# A nanobody against glycine cleavage system protein H

A surface that mixes charged and oily side chains poses a double problem: a binder must cover the hydrocarbon without stripping water from charges that it cannot pair. The site studied here, on glycine cleavage system protein H from unclassified Thermoplasmata, was such a surface. All structures and binding effects were computed rather than measured, with designs compared by scoring their predicted interfaces.

Target sequence: MTIIEGYNFPEDLYYHKDHAWAKIESDGNIRAGINDFYLKSADEITYIDLPFEDDEVIQGETCARIQSSKWIGKFVSPISGVIIKANLDLELNSTILNKSPYDKGWIIIIKPSNLKQELKNLFKVDNLRPWLKKEIEKAEKNKK

Starting nanobody (VHH): EVQLVESGGGLVQAGGSLRLSCVASGIIVDDHTLAWYRQPPGNERDWVATIVADITMYADSVKGRFTVSRDNAKNTLYLQMNSLEPEDTATYYCWDYQNDIWGQGTLVTVSS

Structure prediction before any mutation:
Amino acid sequence: MTIIEGYNFPEDLYYHKDHAWAKIESDGNIRAGINDFYLKSADEITYIDLPFEDDEVIQGETCARIQSSKWIGKFVSPISGVIIKANLDLELNSTILNKSPYDKGWIIIIKPSNLKQELKNLFKVDNLRPWLKKEIEKAEKNKK
Amino acid sequence: EVQLVESGGGLVQAGGSLRLSCVASGIIVDDHTLAWYRQPPGNERDWVATIVADITMYADSVKGRFTVSRDNAKNTLYLQMNSLEPEDTATYYCWDYQNDIWGQGTLVTVSS
């Protein structure tokens, strides 16, 4: 657990600027979900429209729609590749995203197609703070 | 065609070291997710180590004792095994995730 600006950002993950996280698994697959900041900003997630296995995804492009008590949002893929698994538990209980964003709240598992190059476009905990501060400022302005 | 050929196995006493090699053809090792697995006698294949995008990952049972690396000029994946224990006895395989291709394996026997 690593707390940055009041939000949990685990050290072993990569972070996309549109709030997806990526974990490189031991078999080389990529587990992906939505970060703590986005989910706290959204409040309760009431629905997620999961993608299908075998769908192609592109880094930074929307691959799922989400709905919260506050707004309609999106989940972008942090890495390009092919979806090999989607977390069907989220269809039954979307609040898992809020309760366990980095463990039970994973959304997709991806077989990556361009990982080495695409990791260069992602943050780690040691360089995400300037980006996160800007995102927090945007969220505070939108409350006004 | 994609081929992976392991070598470097053999008989070693507990506490010893071995370096395994996996020579690849038909792929460029730097561009692929590559892994070492091992199959102890009479058991399933167990994951040992992965290298992807210059990131290395290890099973808990081998952390600090084994090191995976590659030599891009020789198109070869290595597994350096130190402080070997009898429980490390297994046939060791390299694996290319992108093509789902295995080598034929190299036997490591660690005697007490």

Numbering runs sequentially along each chain and follows no antibody scheme. On the target, Y14, I24, E25, G28, N29, K111 and P112 lay in strands, S26 and D27 in a loop, and L115, K116 and L119 in helical structure. Each swap was made in the nanobody and judged against the working design, the best one up to that point.

## CDR1 and CDR2 around the target's K116

The CDR1 mutant D30Q was about level with the starting design by the score. D30 had formed a salt bridge with the target's K116, whereas neutral glutamine only grazed it, and the binder's Y97 also lost its packing on target G28. This salt bridge seemed dispensable, perhaps because the binder's D54 offered the lysine another partner. The working design was unchanged.

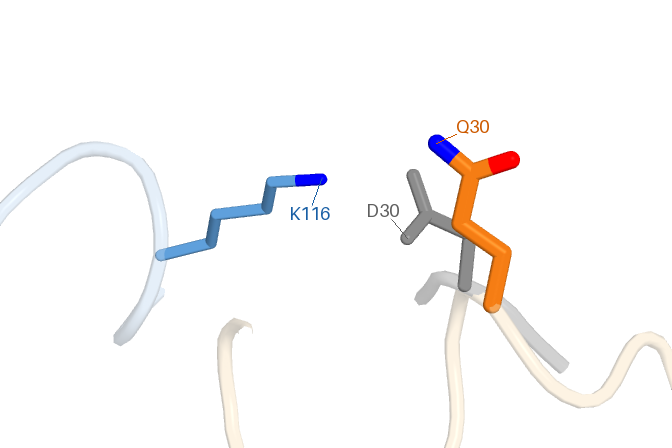
D30Q beside target K116, with the old side chain gray, the new one orange and the target's residues blue. Only one of the repeated predictions is pictured each time, with dashes for its possible hydrogen bonds; the discussion ignores those that don't recur across predictions.

D54P, in CDR2, was expected to be a weaker binder. The aspartate had made the other salt bridge to K116, and without it the complex could not be modelled with confidence. Proline both removes the charge and restricts the backbone, and either might have been responsible.

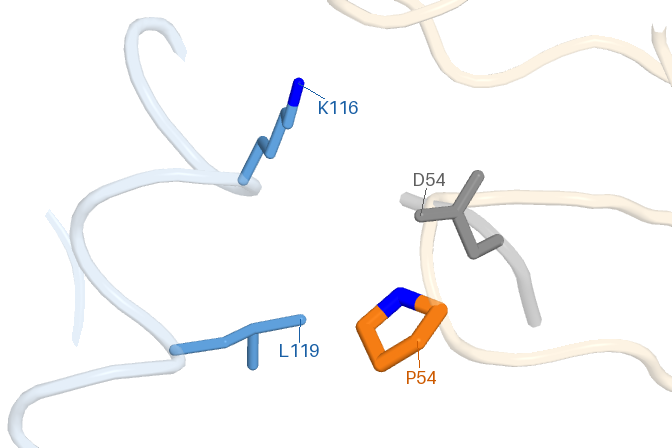
D54P with target K116 and L119.

The mutant V52F was inferior by the score. This CDR2 valine had lightly brushed the target's I24 and L115. Phenylalanine suits such oily neighbours chemically, but no reliable binding arrangement emerged, suggesting too little room for a ring.

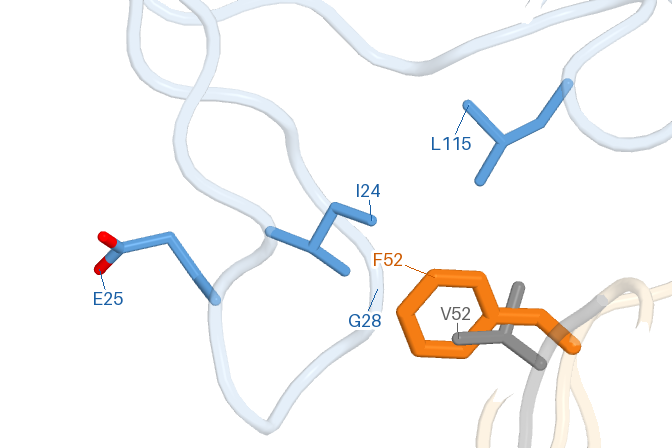
V52F with target I24, E25, G28 and L115.

Weaker binding was predicted for A53P, one residue further along CDR2. Alanine had packed against the target's K116, while the proline mutant's placement was uncertain. Proline lacks a backbone NH and may have distorted the loop.

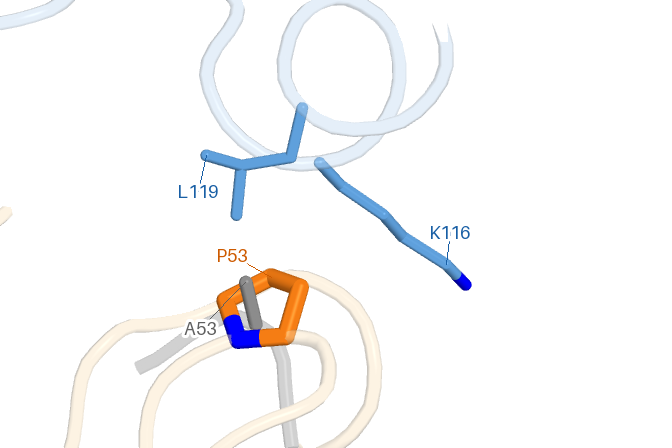
A53P with target K116 and L119.

D30E was expected to bind more weakly than the working design. Glutamate kept the charge that had paired with K116 and added one methylene, yet gave no dependable model of the complex. Since the similarly sized glutamine had been tolerated, the contacts did not explain this result.

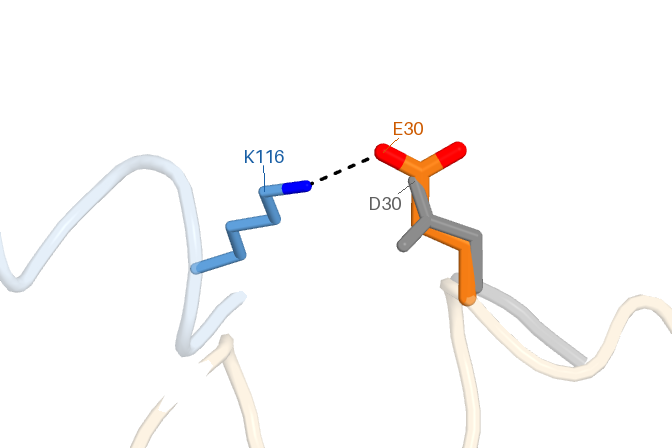
D30E with target K116.

By the score, D54S was inferior. Serine can hydrogen-bond but cannot replace the aspartate's ionic pairing with K116, and the docking became uncertain. Because serine imposes none of proline's constraints, this pointed toward the loss of the aspartate itself.

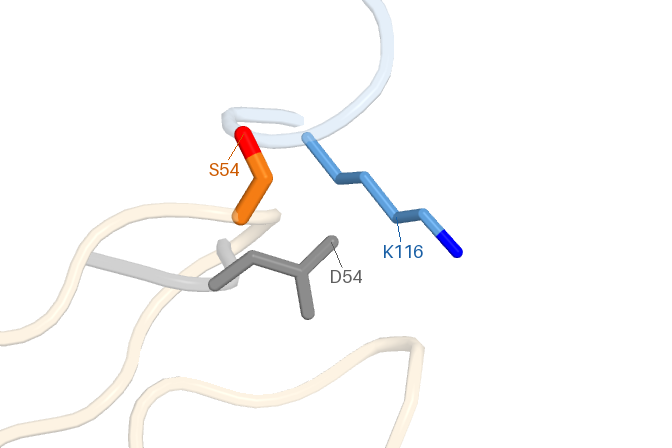
D54S with target K116.

## CDR2 across the strands and helix

M57W was predicted to be a weaker binder. The flexible methionine had lain across the target's I24, E25 and S26, where a strand runs into the loop. The tryptophan mutant could not be placed reliably, possibly because its fused rings were too large for that surface.

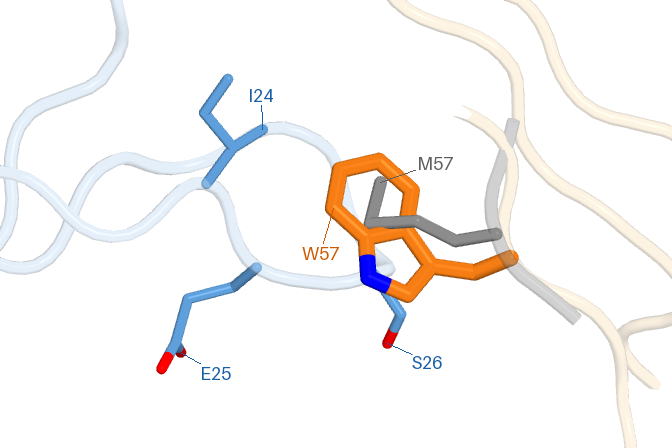
M57W with target I24, E25 and S26.

The mutant D54A scored as inferior to the working design. Alanine could not sustain the salt bridge to K116, and the model was again uncertain. With proline, serine and alanine all faring worse, the starting design seemed to depend on this aspartate, for its charge or for the shape it gave CDR2.

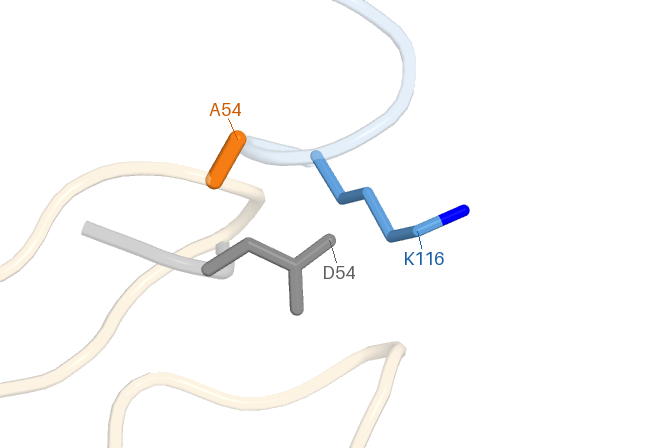
D54A with target K116.

A53V was expected to be a stronger binder, and it became the working design. Like alanine, valine packed on the target's K116, but it offered more hydrocarbon to the lysine's aliphatic stem. The binder's T50 gained packing on target S26, and Y97 on target P112, while M57 lost touch with I24.

The D54 salt bridge also disappeared, as did an unfavorable approach between the binder's framework R70 and the like-charged K116. The gain may therefore have come from a resettling of the whole interface. It also showed that the D54 bridge was not needed in every background.

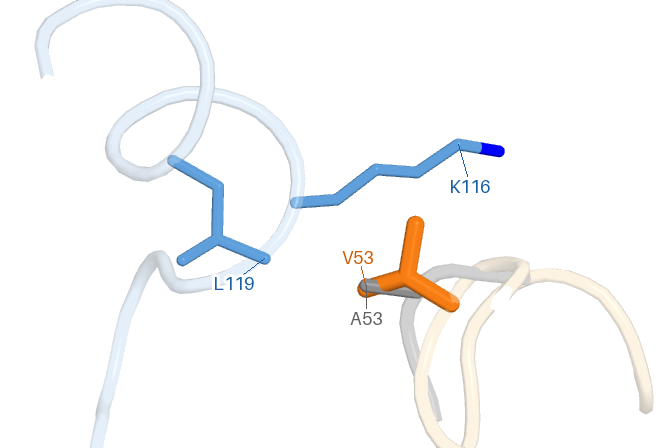
A53V with target K116 and L119.

I55K, also in CDR2, was far inferior by the score. Isoleucine had packed on the target's Y14, and the lysine mutant gave no trustworthy complex. A branched hydrocarbon suits an aromatic ring, whereas lysine probably lost that fit and brought a charge that is costly to bury.

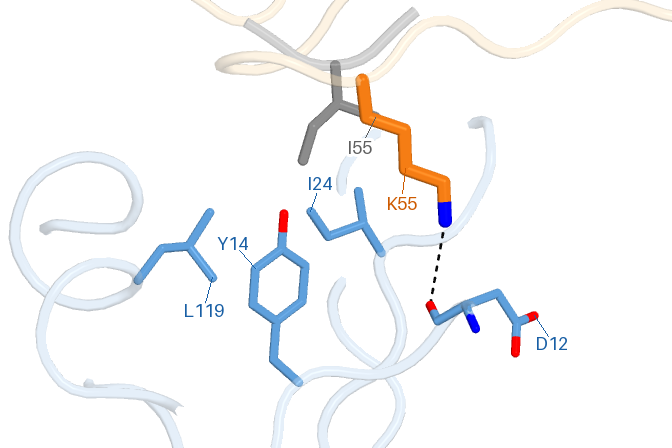
I55K with target D12, Y14, I24 and L119.

Much weaker binding was expected of M57L. In the working design, methionine covered the target's E25 and S26, but leucine left the binding arrangement in doubt. Both residues are hydrophobic and similar in size, so leucine's branched shape was the likelier problem.

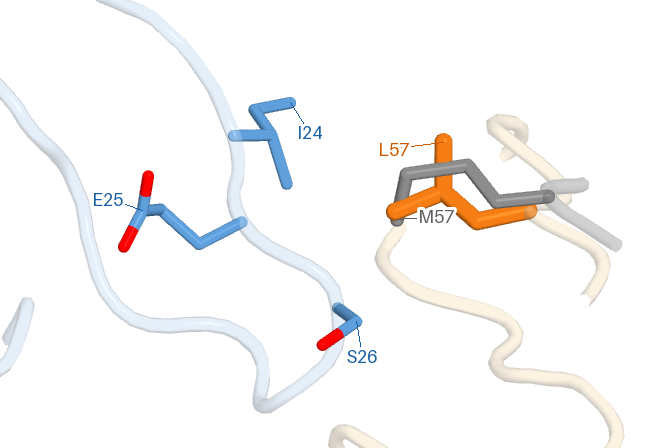
M57L with target I24, E25 and S26.

The mutant V52Y was predicted to be a far weaker binder. Valine by then packed on the target's I24, and tyrosine yielded no convincing model. Together with the phenylalanine result, this suggested a space that suited a compact side chain better than an aromatic one.

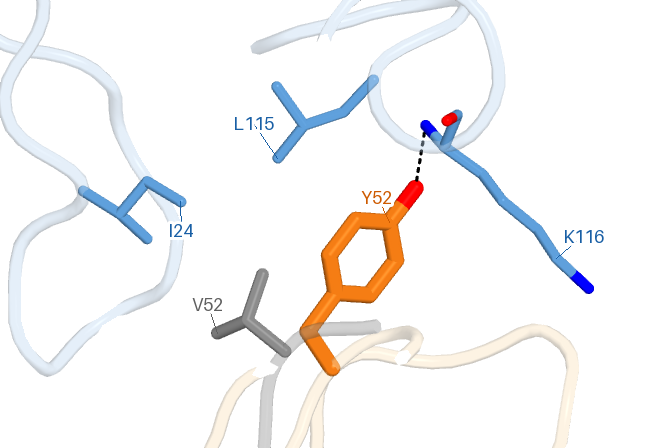
V52Y with target I24, L115 and K116.

M57F was superior by the score and joined A53V in the working design. Phenylalanine kept methionine's contacts with E25 and S26 and reached I24 again. A single flat ring plausibly covered this stretch better than branched leucine or bulky tryptophan, although tryptophan had been tried only before A53V.

Elsewhere, the binder's D30 gained packing on K116, and V53 on L119. Its W95 and Y97 both lost contact with target D27, and Y97 also left P112.

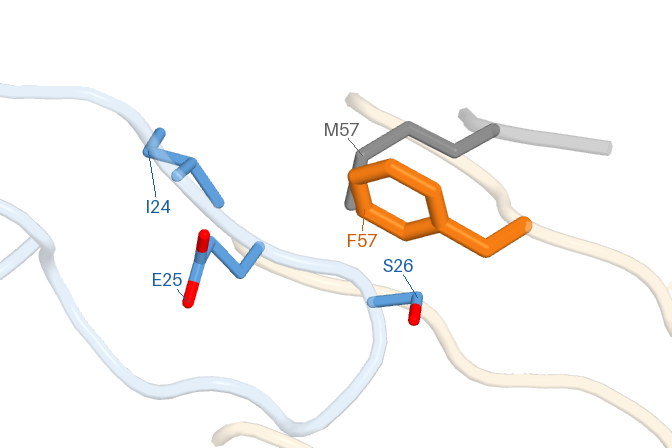
M57F with target I24, E25 and S26.

## CDR1 at the rim

D31G was expected to be a stronger binder and was carried forward. Neither aspartate nor glycine did more than graze the target's K116. The binder's T33 newly packed on target G28, while the recently gained packing of D30 on K116 and of V53 on L119 was lost. Glycine may have let CDR1 settle differently, but direct contacts at position 31 did not account for the gain.

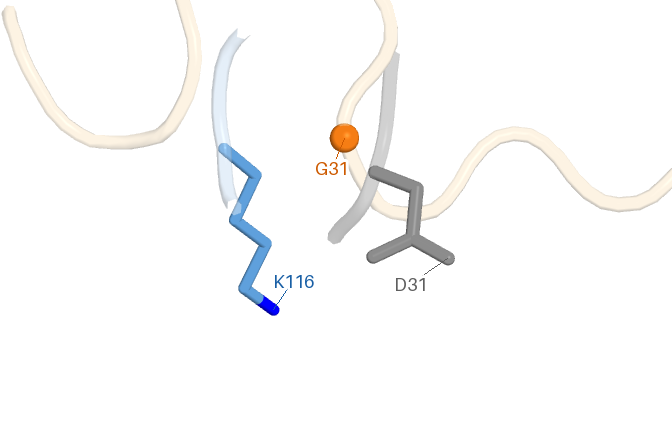
D31G with target K116.

## CDR3 on the strands

The mutant Y97A was inferior by the score. Tyrosine had packed on the target's G28, N29 and K111 and hydrogen-bonded to N29, whereas alanine barely reached K111. The binder's V52 picked up contact with G28, which apparently did not make up for losing both a broad ring and its polar interaction.

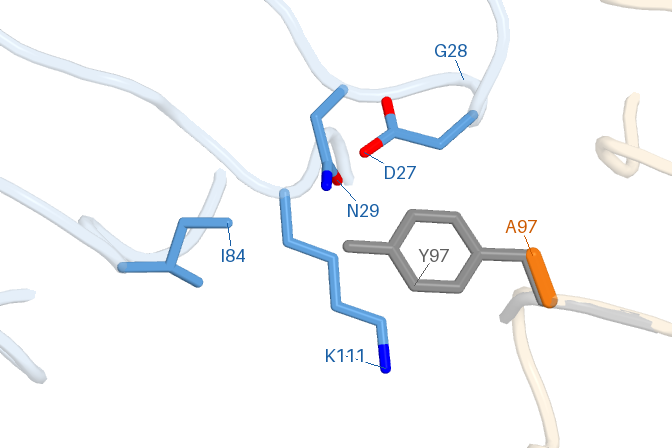
Y97A with target D27, G28, N29, I84 and K111.

Q98F was predicted to bind much more weakly. Glutamine had hydrogen-bonded to the backbone of the target's P112. Phenylalanine, whose side chain cannot make that bond, only skimmed K111 and P112, and the neighbouring Y97 lost its packing on N29. The swap appeared to remove a polar anchor and disturb the tyrosine as well.

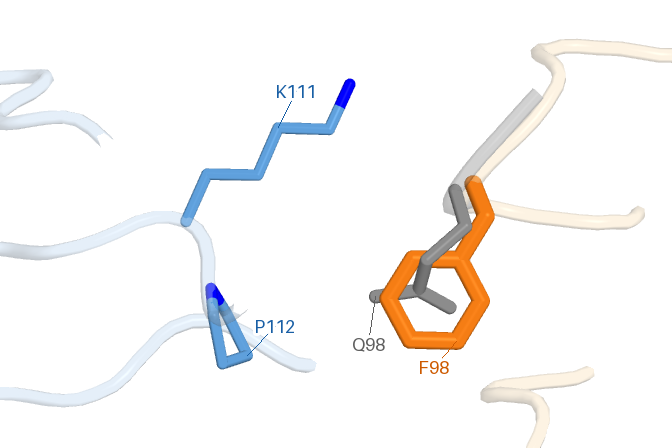
Q98F with target K111 and P112.

## The whole interface

The best design overall was D31G+A53V+M57F. It was far superior to the starting nanobody by the score, and its interface was predicted with confidence.

Final sequence: EVQLVESGGGLVQAGGSLRLSCVASGIIVDGHTLAWYRQPPGNERDWVATIVVDITFYADSVKGRFTVSRDNAKNTLYLQMNSLEPEDTATYYCWDYQNDIWGQGTLVTVSS

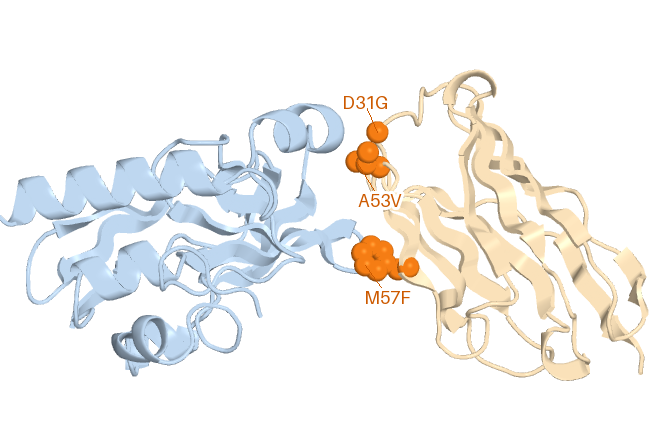
The whole final complex, with the target pale blue, the binder pale orange and the side chains that differ from the start as orange spheres.

The predictions favored a hydrophobic CDR2 with closely matched shapes: compact V52 on the target's I24, V53 on L115 and K116, I55 on Y14, and the single ring of F57 across I24, E25 and S26. In CDR3 they favored side chains able to hydrogen-bond, with Y97 covering G28, N29 and K111 while bonding to N29, and Q98 engaging the P112 backbone. The binder's W47 and T50 held target S26, and T33 rested on G28, though none of these three was varied.

Near the target's K116, the models preferred glycine to aspartate at binder position 31. D30 kept its salt bridge, although glutamine had served about as well in the starting design. Aspartate beat every alternative tried at 54, but those comparisons predated the loss of its bridge.

The swaps to avoid, according to the predictions, were glutamate at 30, aromatic rings at 52, proline at 53 or 54, lysine at 55, leucine or tryptophan at 57, alanine at 97 and phenylalanine at 98.